The target is a glycerophosphoryl diester phosphodiesterase family protein from an unclassified Synechococcus.

Target sequence: MLPYTQIVAHRGEHTHAEENTLAAFAAAVEVGAEQIELDVRCSRDGIPLVVHDADLDGQPLAALTWAEIRARKPTIPTLEETLSHIKGKITLDIELKEAGYEEQVLALVSDILTPEEFVITSFLPQVVQRVKTLLSPQPKVGLLIEAKAEEQAKGSLLTRCRELGADFLASHYSWVNLQFLAEAEQAGIPLYVWTVNDPEVMKLCLQPFAGSVGQNPVVQGLITDRPQLALQIRAHLLAEIEGAKP

Starting nanobody, numbered sequentially along the chain: EVQLVESGGGLVKPGGSLRLSCAASGRTFSNYELAWFRQAPGKEREFVSAILPDGSGLYADSVKGRFTISRDNAKNSLYLQMNSLRAEDTAVYYCAALYQEDTGEPVTIKLYWGQGTLVTVSS

Here is the predicted structure of the unmutated complex.
């Protein structure tokens, strides 16, 4: 509910730390990002882990116990360790990479965080739908949309979001232009945009499209590997708006 | 390098009309999405209208039916016909041009802004 686009640190701040680790998350807090995006998978024995890739040393994570994973790569945190580390410091965008562990993850996260402290995202429509049905109060949940392709252009993303019951779209930046931003704003469908690392794309996404009173920006989250740069660009754009006042 | 220059602003009475122009230099607009934004005193910049290269357009609800966006690619120009003007239309109006290459990765995006032209609607 910020009056400006939140800067979301993609897998933390990882210029000097490994992505999806506690060190990267601490760095994201230190640079002043408003949110962290992180990736969740589960071990064979049902432990939610923060990790992007489905494999470790050529073996599926889903085939390894937590004990085995910890022994091989101790920097992979559990989701529980991560939540304890960041609670009260920064909010989360929690990406569920696969179907099947929605209940486990939501139960764990809801025990530690309030609904206002996190959102859920997934590329999988069935995961989005399942999350919307599972817990009360409902967390906000977004549908991740891959880079623009011709077949995806045949249907409205905004209609797809509404039919699915998603609270927002998390679009690849290739979908974003002035018309799309205006259409999303008019439809009342918030956006996250990923992964935005180019300063010109940041400037586009950070443009205000809503009126000044009582409305959030249509791009509510800008997911980036460069949170410090995005913060600087946002500050510059906000200062230009204030400077234009009489 | 693209430069955008708006013109056509001025003082007009409620119910009146104005036509804004935006001329580009440096490059042709044929592949660009073009748009008008406005910023009233003390308010955030807001979307007014956009037009794609193929001429299809979108309007903010507050101006729909009163404003018409158009482009002339041969003259490298964007226009906004504003009819039935109201006091709440008073603002600085900005031209914007967006280039977006929609092939491959990474996608190339460049956004250009004009300096603005003042429209005042007042008795």
């Amino acid at each position: 509910m910020l009056p400006y686009t939140q800067i979301v640190a993609h897998r933390g701040e990882h210029t000097h730390a490994e992505e999806n680790t506690l060190a990267a998350f601490a760095a994201a807090v230190e640079v002043g990002a408003e949110q962290i995006e992180l990736d969740v998978r589960c071990s064979r024995d049902g432990i939610p882990l923060v990790v992007h890739d489905a494999d470790l040393d050529g073996q599926p994570l889903a085939a390894l116990t937590w004990a085995e994973i910890r022994a091989r790569k101790p920097t992979i945190p559990t989701l529980e360790e991560t939540l304890s580390h960041i609670k009260g410091k920064i909010t989360l965008d929690i990406e569920l990479k696969e179907a099947g562990y929605e209940e486990q993850v939501l139960a764990l996260v809801s025990d530690i965080l309030t609904p206002e402290e996190f959102v859920i995202t997934s590329f999988l429509p069935q995961v989005v739908q399942r999350v919307k049905t599972l817990l009360s109060p409902q967390p906000k949940v977004g549908l991740l949309i891959e880079a623009k392709a011709e077949e995806q252009a045949k249907g409205s993303l905004l209609t797809r979001c509404r039919e699915l019951g998603a609270d927002f779209l998390a679009s690849h930046y290739s979908w974003v232009n002035l018309q799309f931003l205006a259409e999303a704003e008019q439809a009342g469908i918030p956006l996250y945009v990923w992964t935005v690392n180019d300063p010109e794309v940041m400037k586009l996404c950070l443009q205000p499209f809503a009126g000044s009173v009582g409305q959030n920006p249509v791009v509510q989250g800008l997911i980036t590997d460069r949170p410090q740069l995005a913060l600087q660009i946002r500050a510059h754009l906000l200062a230009e708006i204030e400077g234009a006042k009489p | 390098e693209v430069q955008l220059v708006e013109s056509g602003g001025g003082l007009v009475k409620p119910g009146g009309s104005l036509r804004l122009s935006c001329a580009a230099s440096g490059r042709t607009f044929s592949n660009y999405e073009l748009a008008w934004f406005r910023q009233a005193p003390g308010k955030e910049r807001e979307f007014v209208s956009a037009i794609l290269p193929d001429g299809s357009g979108l309007y903010a609800d507050s101006v729909k039916g009163r404003f018409t966006i158009s482009r002339d690619n041969a003259k490298n120009s964007l226009y906004l016909q504003m009819n039935s003007l109201r006091a709440e239309d008073t603002a600085v109006y900005y031209c914007a041009a967006l280039y977006q290459e929609d092939t491959g990765e990474p996608v190339t995006i460049k956004l250009y802004w004009g300096q603005g032209t003042l429209v005042t609607v007042s008795s």

The structures and binding effects described here are all model predictions, and experiments might show otherwise.

## Q100I

Q100, in the binder's CDR3, hydrogen bonds to the backbone of target residues S174 and V176. With Q100I, the mutant is predicted to be a much poorer binder than its parent, the starting design, and the mutation is dropped.

The mutant cannot be placed reliably on the target, so its contacts are unknown. Isoleucine has a branched, nonpolar side chain that forms no hydrogen bonds, and it probably leaves the target's backbone groups without the partner that the glutamine amide supplies.

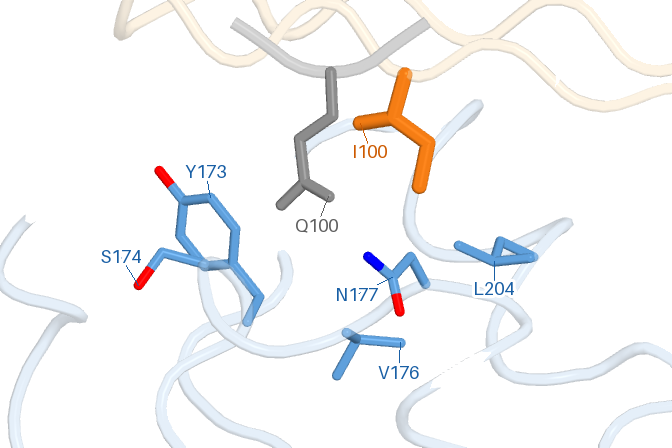
Q100I, with the old side chain in gray, the new one in orange, and target residues Y173, S174, V176, N177 and L204 in blue. Each close-up shows one of several predicted models, with close polar atoms joined by dashes; some don't hold up in repeat predictions, and the text doesn't count them.

## V107Y

V107, also in CDR3, rests against target Y173 and S174 and makes a backbone hydrogen bond to Y173. Predicted binding with V107Y worsens sharply, and valine stays.

No dependable bound structure emerges. Tyrosine could in principle make the same backbone bond, so size is the likelier problem: its ring may not fit where the compact valine sits, pushing the loop away from the target.

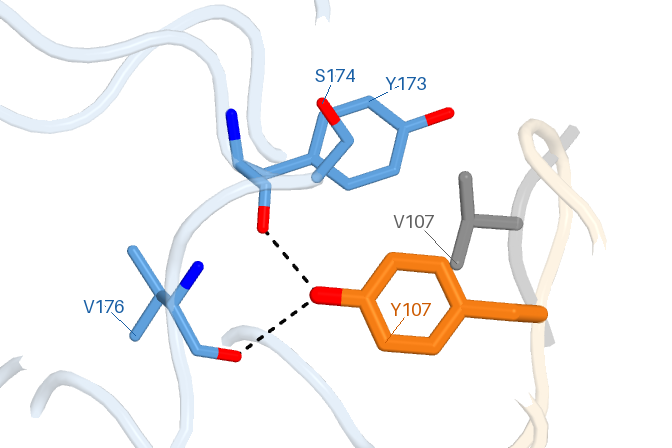
V107Y beside target residues Y173, S174 and V176.

## Q100D

Q100D puts a shorter, negatively charged side chain in place of the CDR3 glutamine that bonds to the backbone of target S174 and V176. Its computed effect on binding is strongly unfavorable, and the starting design remains the parent.

The binding arrangement of this mutant is uncertain. Aspartate has less reach than glutamine and, when charged, cannot donate a hydrogen bond to a backbone carbonyl. Together with Q100I, this suggests that neither nonpolar bulk nor polarity alone can stand in for the amide.

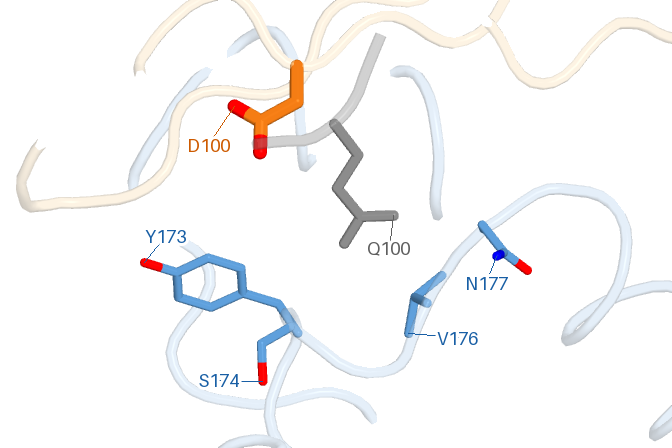
Q100D laid onto the parent's pose, with target residues Y173, S174, V176 and N177.

## L58F

L58, in CDR2, lies against Q179, A182 and E183 on a target helix. After L58F, modelled binding to the target is improved, and this mutant becomes the parent.

F58 keeps the leucine's partners and extends to target Q186, which also gains a backbone hydrogen bond from binder D61. Elsewhere, binder P41, F47 and L52 lose their packing against target P246, F209 and Q179, respectively. The broad aromatic ring probably covers the helix more fully, lying over the small A182 and the aliphatic parts of its polar neighbors, and this appears to outweigh the losses.

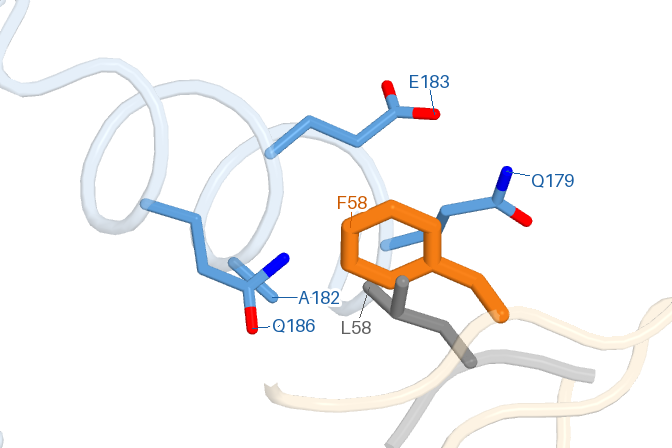
L58F with target residues Q179, A182, E183 and Q186.

## Q100H

In the new parent, Q100 of CDR3 only grazes target S174, V176 and N177. Against this parent, Q100H is expected to lose on binding by a wide margin, and it is not kept.

The model finds no trustworthy placement for the mutant. Histidine can donate and accept hydrogen bonds, but its rigid ring may be unable to present them as a flexible amide does. The parent's light contacts here do not explain so large a loss.

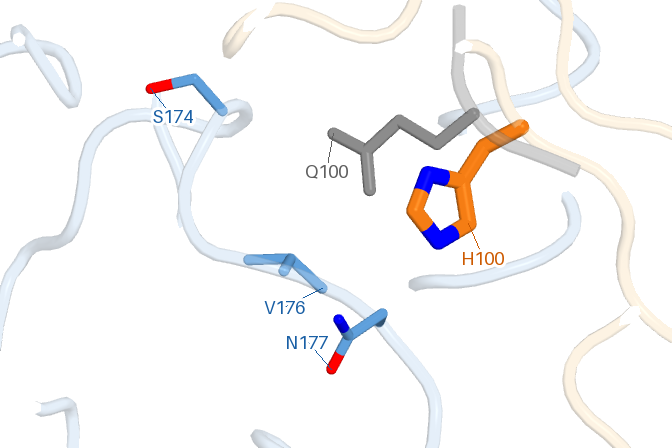
Q100H near target residues S174, V176 and N177.

## L98F

L98, in CDR3, sits against target N177, L178 and L204, a largely hydrophobic patch. The modelled interaction made by the L98F mutant loses much of its strength relative to the parent, so leucine is retained.

F98 touches the same target residues, while binder L111 loses contact with target Q207. These modest differences do not account for the size of the effect. One possibility is that the site already fits leucine closely, so that a larger, flatter side chain strains the packing around it.

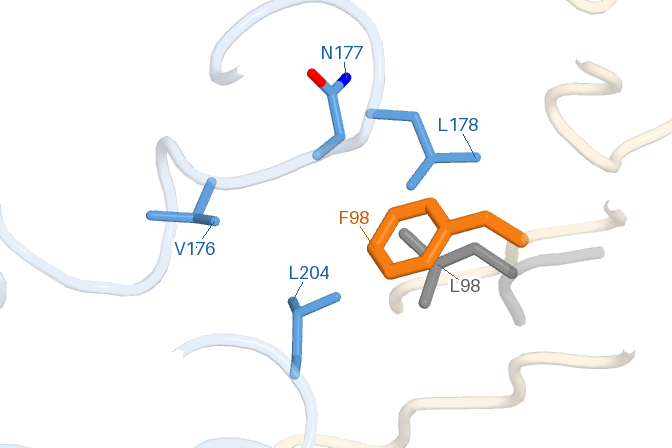
L98F among target residues V176, N177, L178 and L204.

## L52Y

L52, in CDR2, makes only glancing contact with target N177 and Q179 in the parent. With L52Y, the nanobody is predicted to be a far poorer binder, and the mutation is set aside.

Y52 hydrogen bonds to target K154 and N177 and lies against N177 and Q179, and binder F47 regains its contact with target F209. The interface thus looks richer, which leaves the result unexplained. Fitting a bulky ring among polar groups may cost more than the new bonds return.

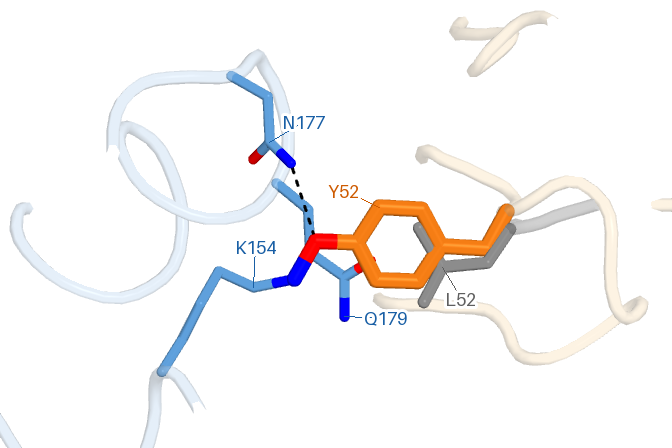
L52Y with target residues K154, N177 and Q179.

## L52Q

L52Q replaces the same CDR2 leucine, which brushes target N177 and Q179, with a flexible polar side chain. Predicted binding improves greatly, and the parent now carries both L52Q and L58F.

Q52 forms a hydrogen bond to target Q179, while binder I109 loses its contact with target L204. The likely source of the gain is that an amide gives Q179 a polar partner with little added bulk. Leucine cannot offer that bond, and the larger tyrosine directs its bonds to other residues.

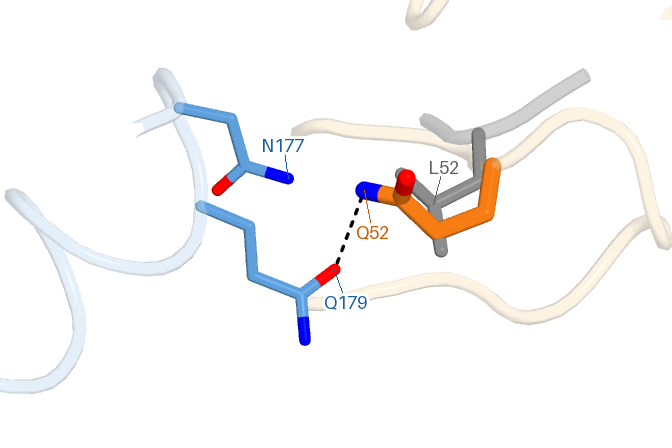
L52Q beside target residues N177 and Q179.

## G57T

G57, next to F58 in CDR2, has no persistent contact with the target. The computed effect of G57T on binding is neutral, and the parent is unchanged.

T57 just reaches target Q179, while binder A50 loses its packing against that residue. These small changes may offset each other, or both may matter little. The loop does not appear to depend on the flexibility of glycine here.

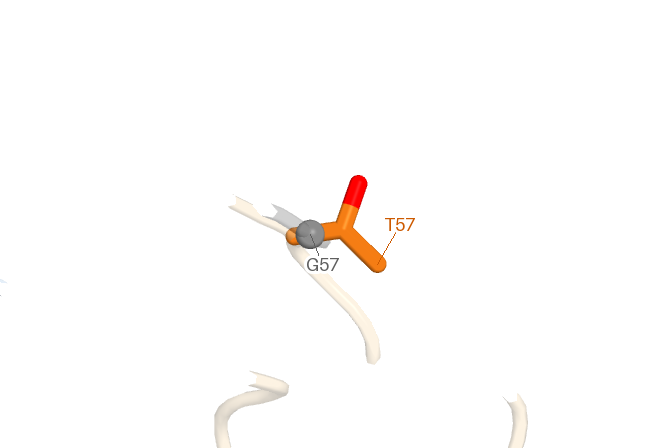
G57T, with no target residue close enough to be drawn.

## F58Q

F58 in CDR2 covers target Q179, A182, E183 and Q186. After F58Q, modelled binding to the target is greatly reduced, and phenylalanine stays.

Q58 still meets Q179 and E183 but gives up A182 and Q186. With leucine also faring worse than phenylalanine, the position seems to reward a broad nonpolar surface along the helix, even though most of the surrounding target residues are polar. The amide that suits position 52 does not carry over to this nearby site.

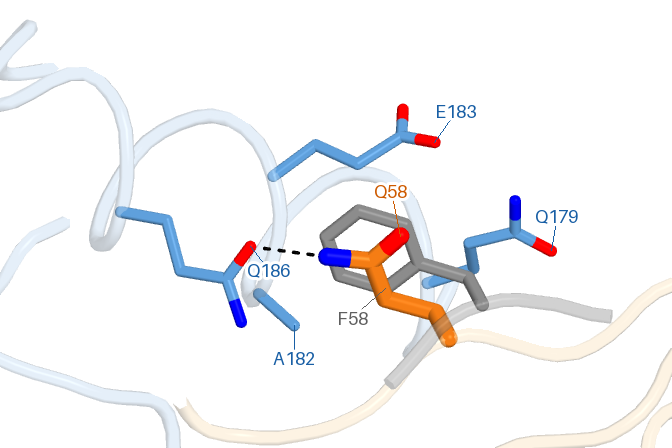
F58Q with target residues Q179, A182, E183 and Q186.

## Q52M

Q52 in CDR2 hydrogen bonds to target Q179, and Q52M substitutes a nonpolar side chain of similar length. Against the parent, the mutant is predicted to lose heavily on binding, so glutamine is kept.

M52 touches Q179 without bonding to it, and the binder shifts on the target. Binder E33 trades its hydrogen bond to the backbone of target Q179 for one to N177, and binder A50 and F58 lose contact with target Q179 and A182, respectively. Binder F47 picks up target F209, and binder Y59 gains a backbone hydrogen bond to target Q186. Because length is roughly preserved, the result points to the amide's bond with Q179 as the useful feature, perhaps partly because it holds CDR2 in register.

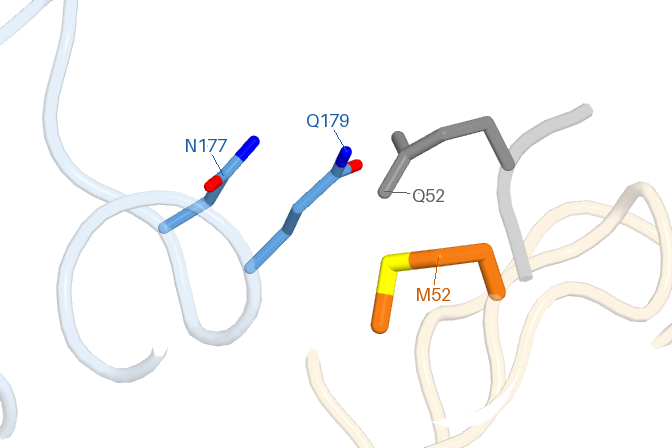
Q52M beside target residues N177 and Q179.

## P106E

P106 lies in CDR3 and makes no lasting contact with the target. The interaction made by the P106E mutant is expected to keep about the strength of the parent's, and the mutation is not carried forward.

E106 likewise stays clear of the target. Removing the proline ring and adding a charge probably has little effect because this side chain lies outside the interface, unlike that of its neighbor V107.

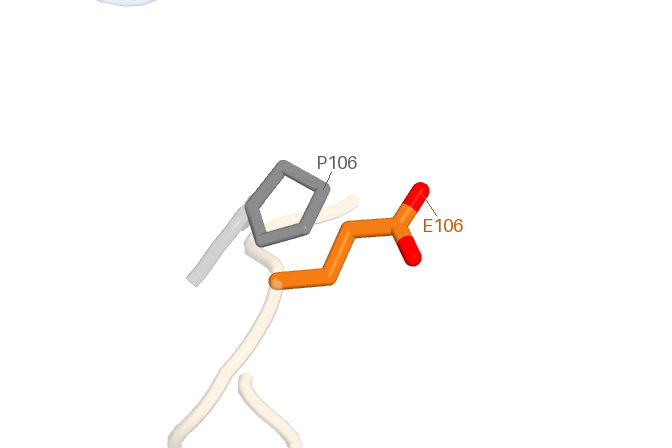
P106E, with no target residue near enough to be shown.

## I109N

I109, in CDR3, rests on V201 in a target helix. With I109N, predicted binding is on par with the parent, which keeps isoleucine.

N109 contacts both V201 and L204 of the target, and binder K110 comes to lie against target E200. The added contact may compensate for placing a polar group on a hydrophobic surface, or the position may simply contribute little.

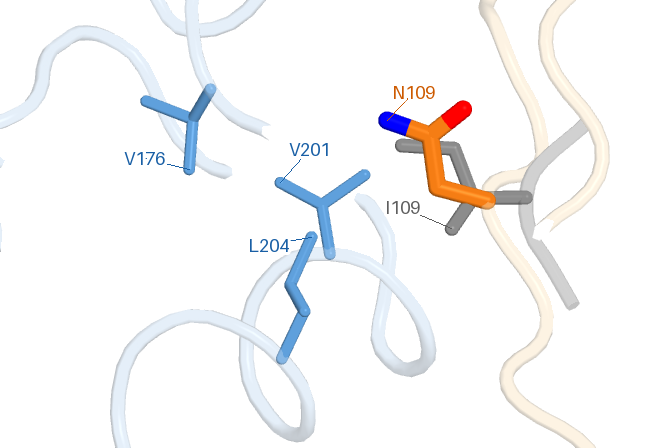
I109N with target residues V176, V201 and L204.

## L98P

L98P places proline at the CDR3 position where leucine meets target N177, L178 and L204. Computed binding worsens severely, and the parent is retained.

The mutant has no reliably modelled position on the target. Proline has less reach, lacks a backbone NH and restricts the chain, so it may both uncover the hydrophobic patch and distort the base of CDR3. Alongside L98F, this suggests a need for something close to leucine in size and shape.

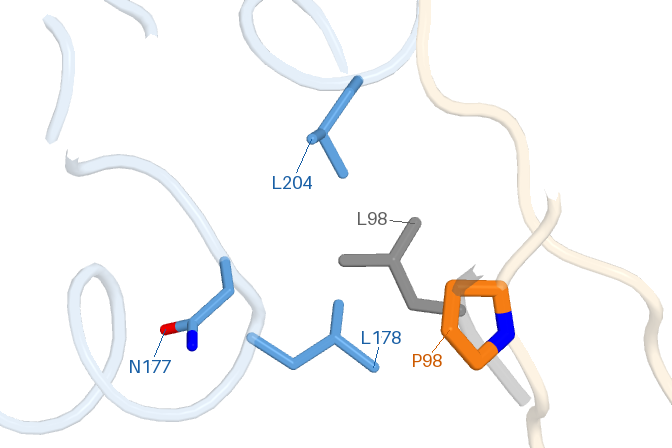
L98P laid onto the parent's pose, with target residues N177, L178 and L204.

## I109H

I109H puts a polar aromatic ring in place of the CDR3 isoleucine that touches target V201. Predicted binding to the target is essentially unchanged, and the mutation is not adopted.

H109 reaches target Y173, V201 and L204, while binder V107 loses its packing against Y173. As with asparagine, wider contact brings no clear benefit, which suggests that this position tolerates varied side chains.

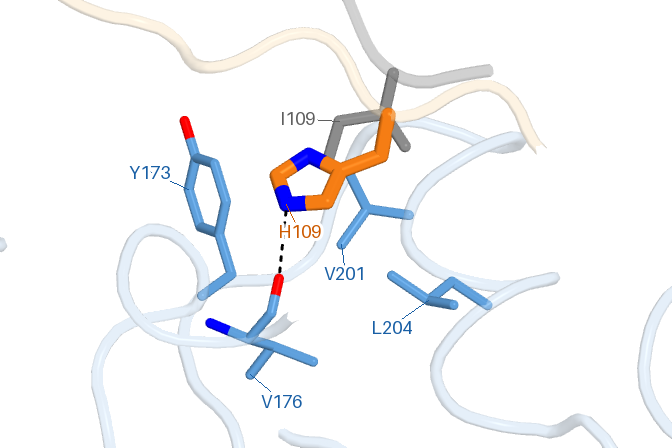
I109H among target residues Y173, V176, V201 and L204.

## Final design and target preferences

The best design carries L52Q and L58F. It is predicted to bind far better than the starting nanobody, and its interface is modelled with confidence.

Final sequence: EVQLVESGGGLVKPGGSLRLSCAASGRTFSNYELAWFRQAPGKEREFVSAIQPDGSGFYADSVKGRFTISRDNAKNSLYLQMNSLRAEDTAVYYCAALYQEDTGEPVTIKLYWGQGTLVTVSS

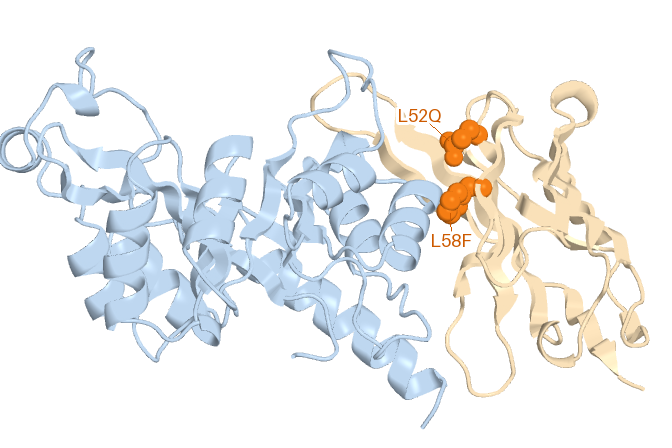
The whole final complex, with the target in pale blue, the binder in pale orange, and the side chains changed by L52Q and L58F as orange spheres.

The predictions favor a binder that follows the target from Y173 to Q186 and also covers V201 and L204. In CDR2, they favor glutamine at 52 to hydrogen bond with target Q179 and phenylalanine at 58 to lie along the helix from Q179 to Q186. In CDR3, they favor leucine at 98 against target L178 and L204, glutamine at 100 to bond with the backbone at target V176, and a compact valine at 107 against target Y173. Binder E33 bonds to the backbone of target L178 and Q179, and binder F37 and L111 also contact L178, although no mutant tests these positions.

Binder positions 57, 106 and 109 accept the substitutions tried without predicted gain. The changes to avoid, by these predictions, are replacing the amide at 52 or 100, putting a large ring at 98 or 107, introducing proline at 98, and exchanging the ring at 58 for a smaller or polar side chain. Added contacts alone are a poor guide, since the modelled gains appear to come from matching each side chain's size and hydrogen bonding to its own patch of the target.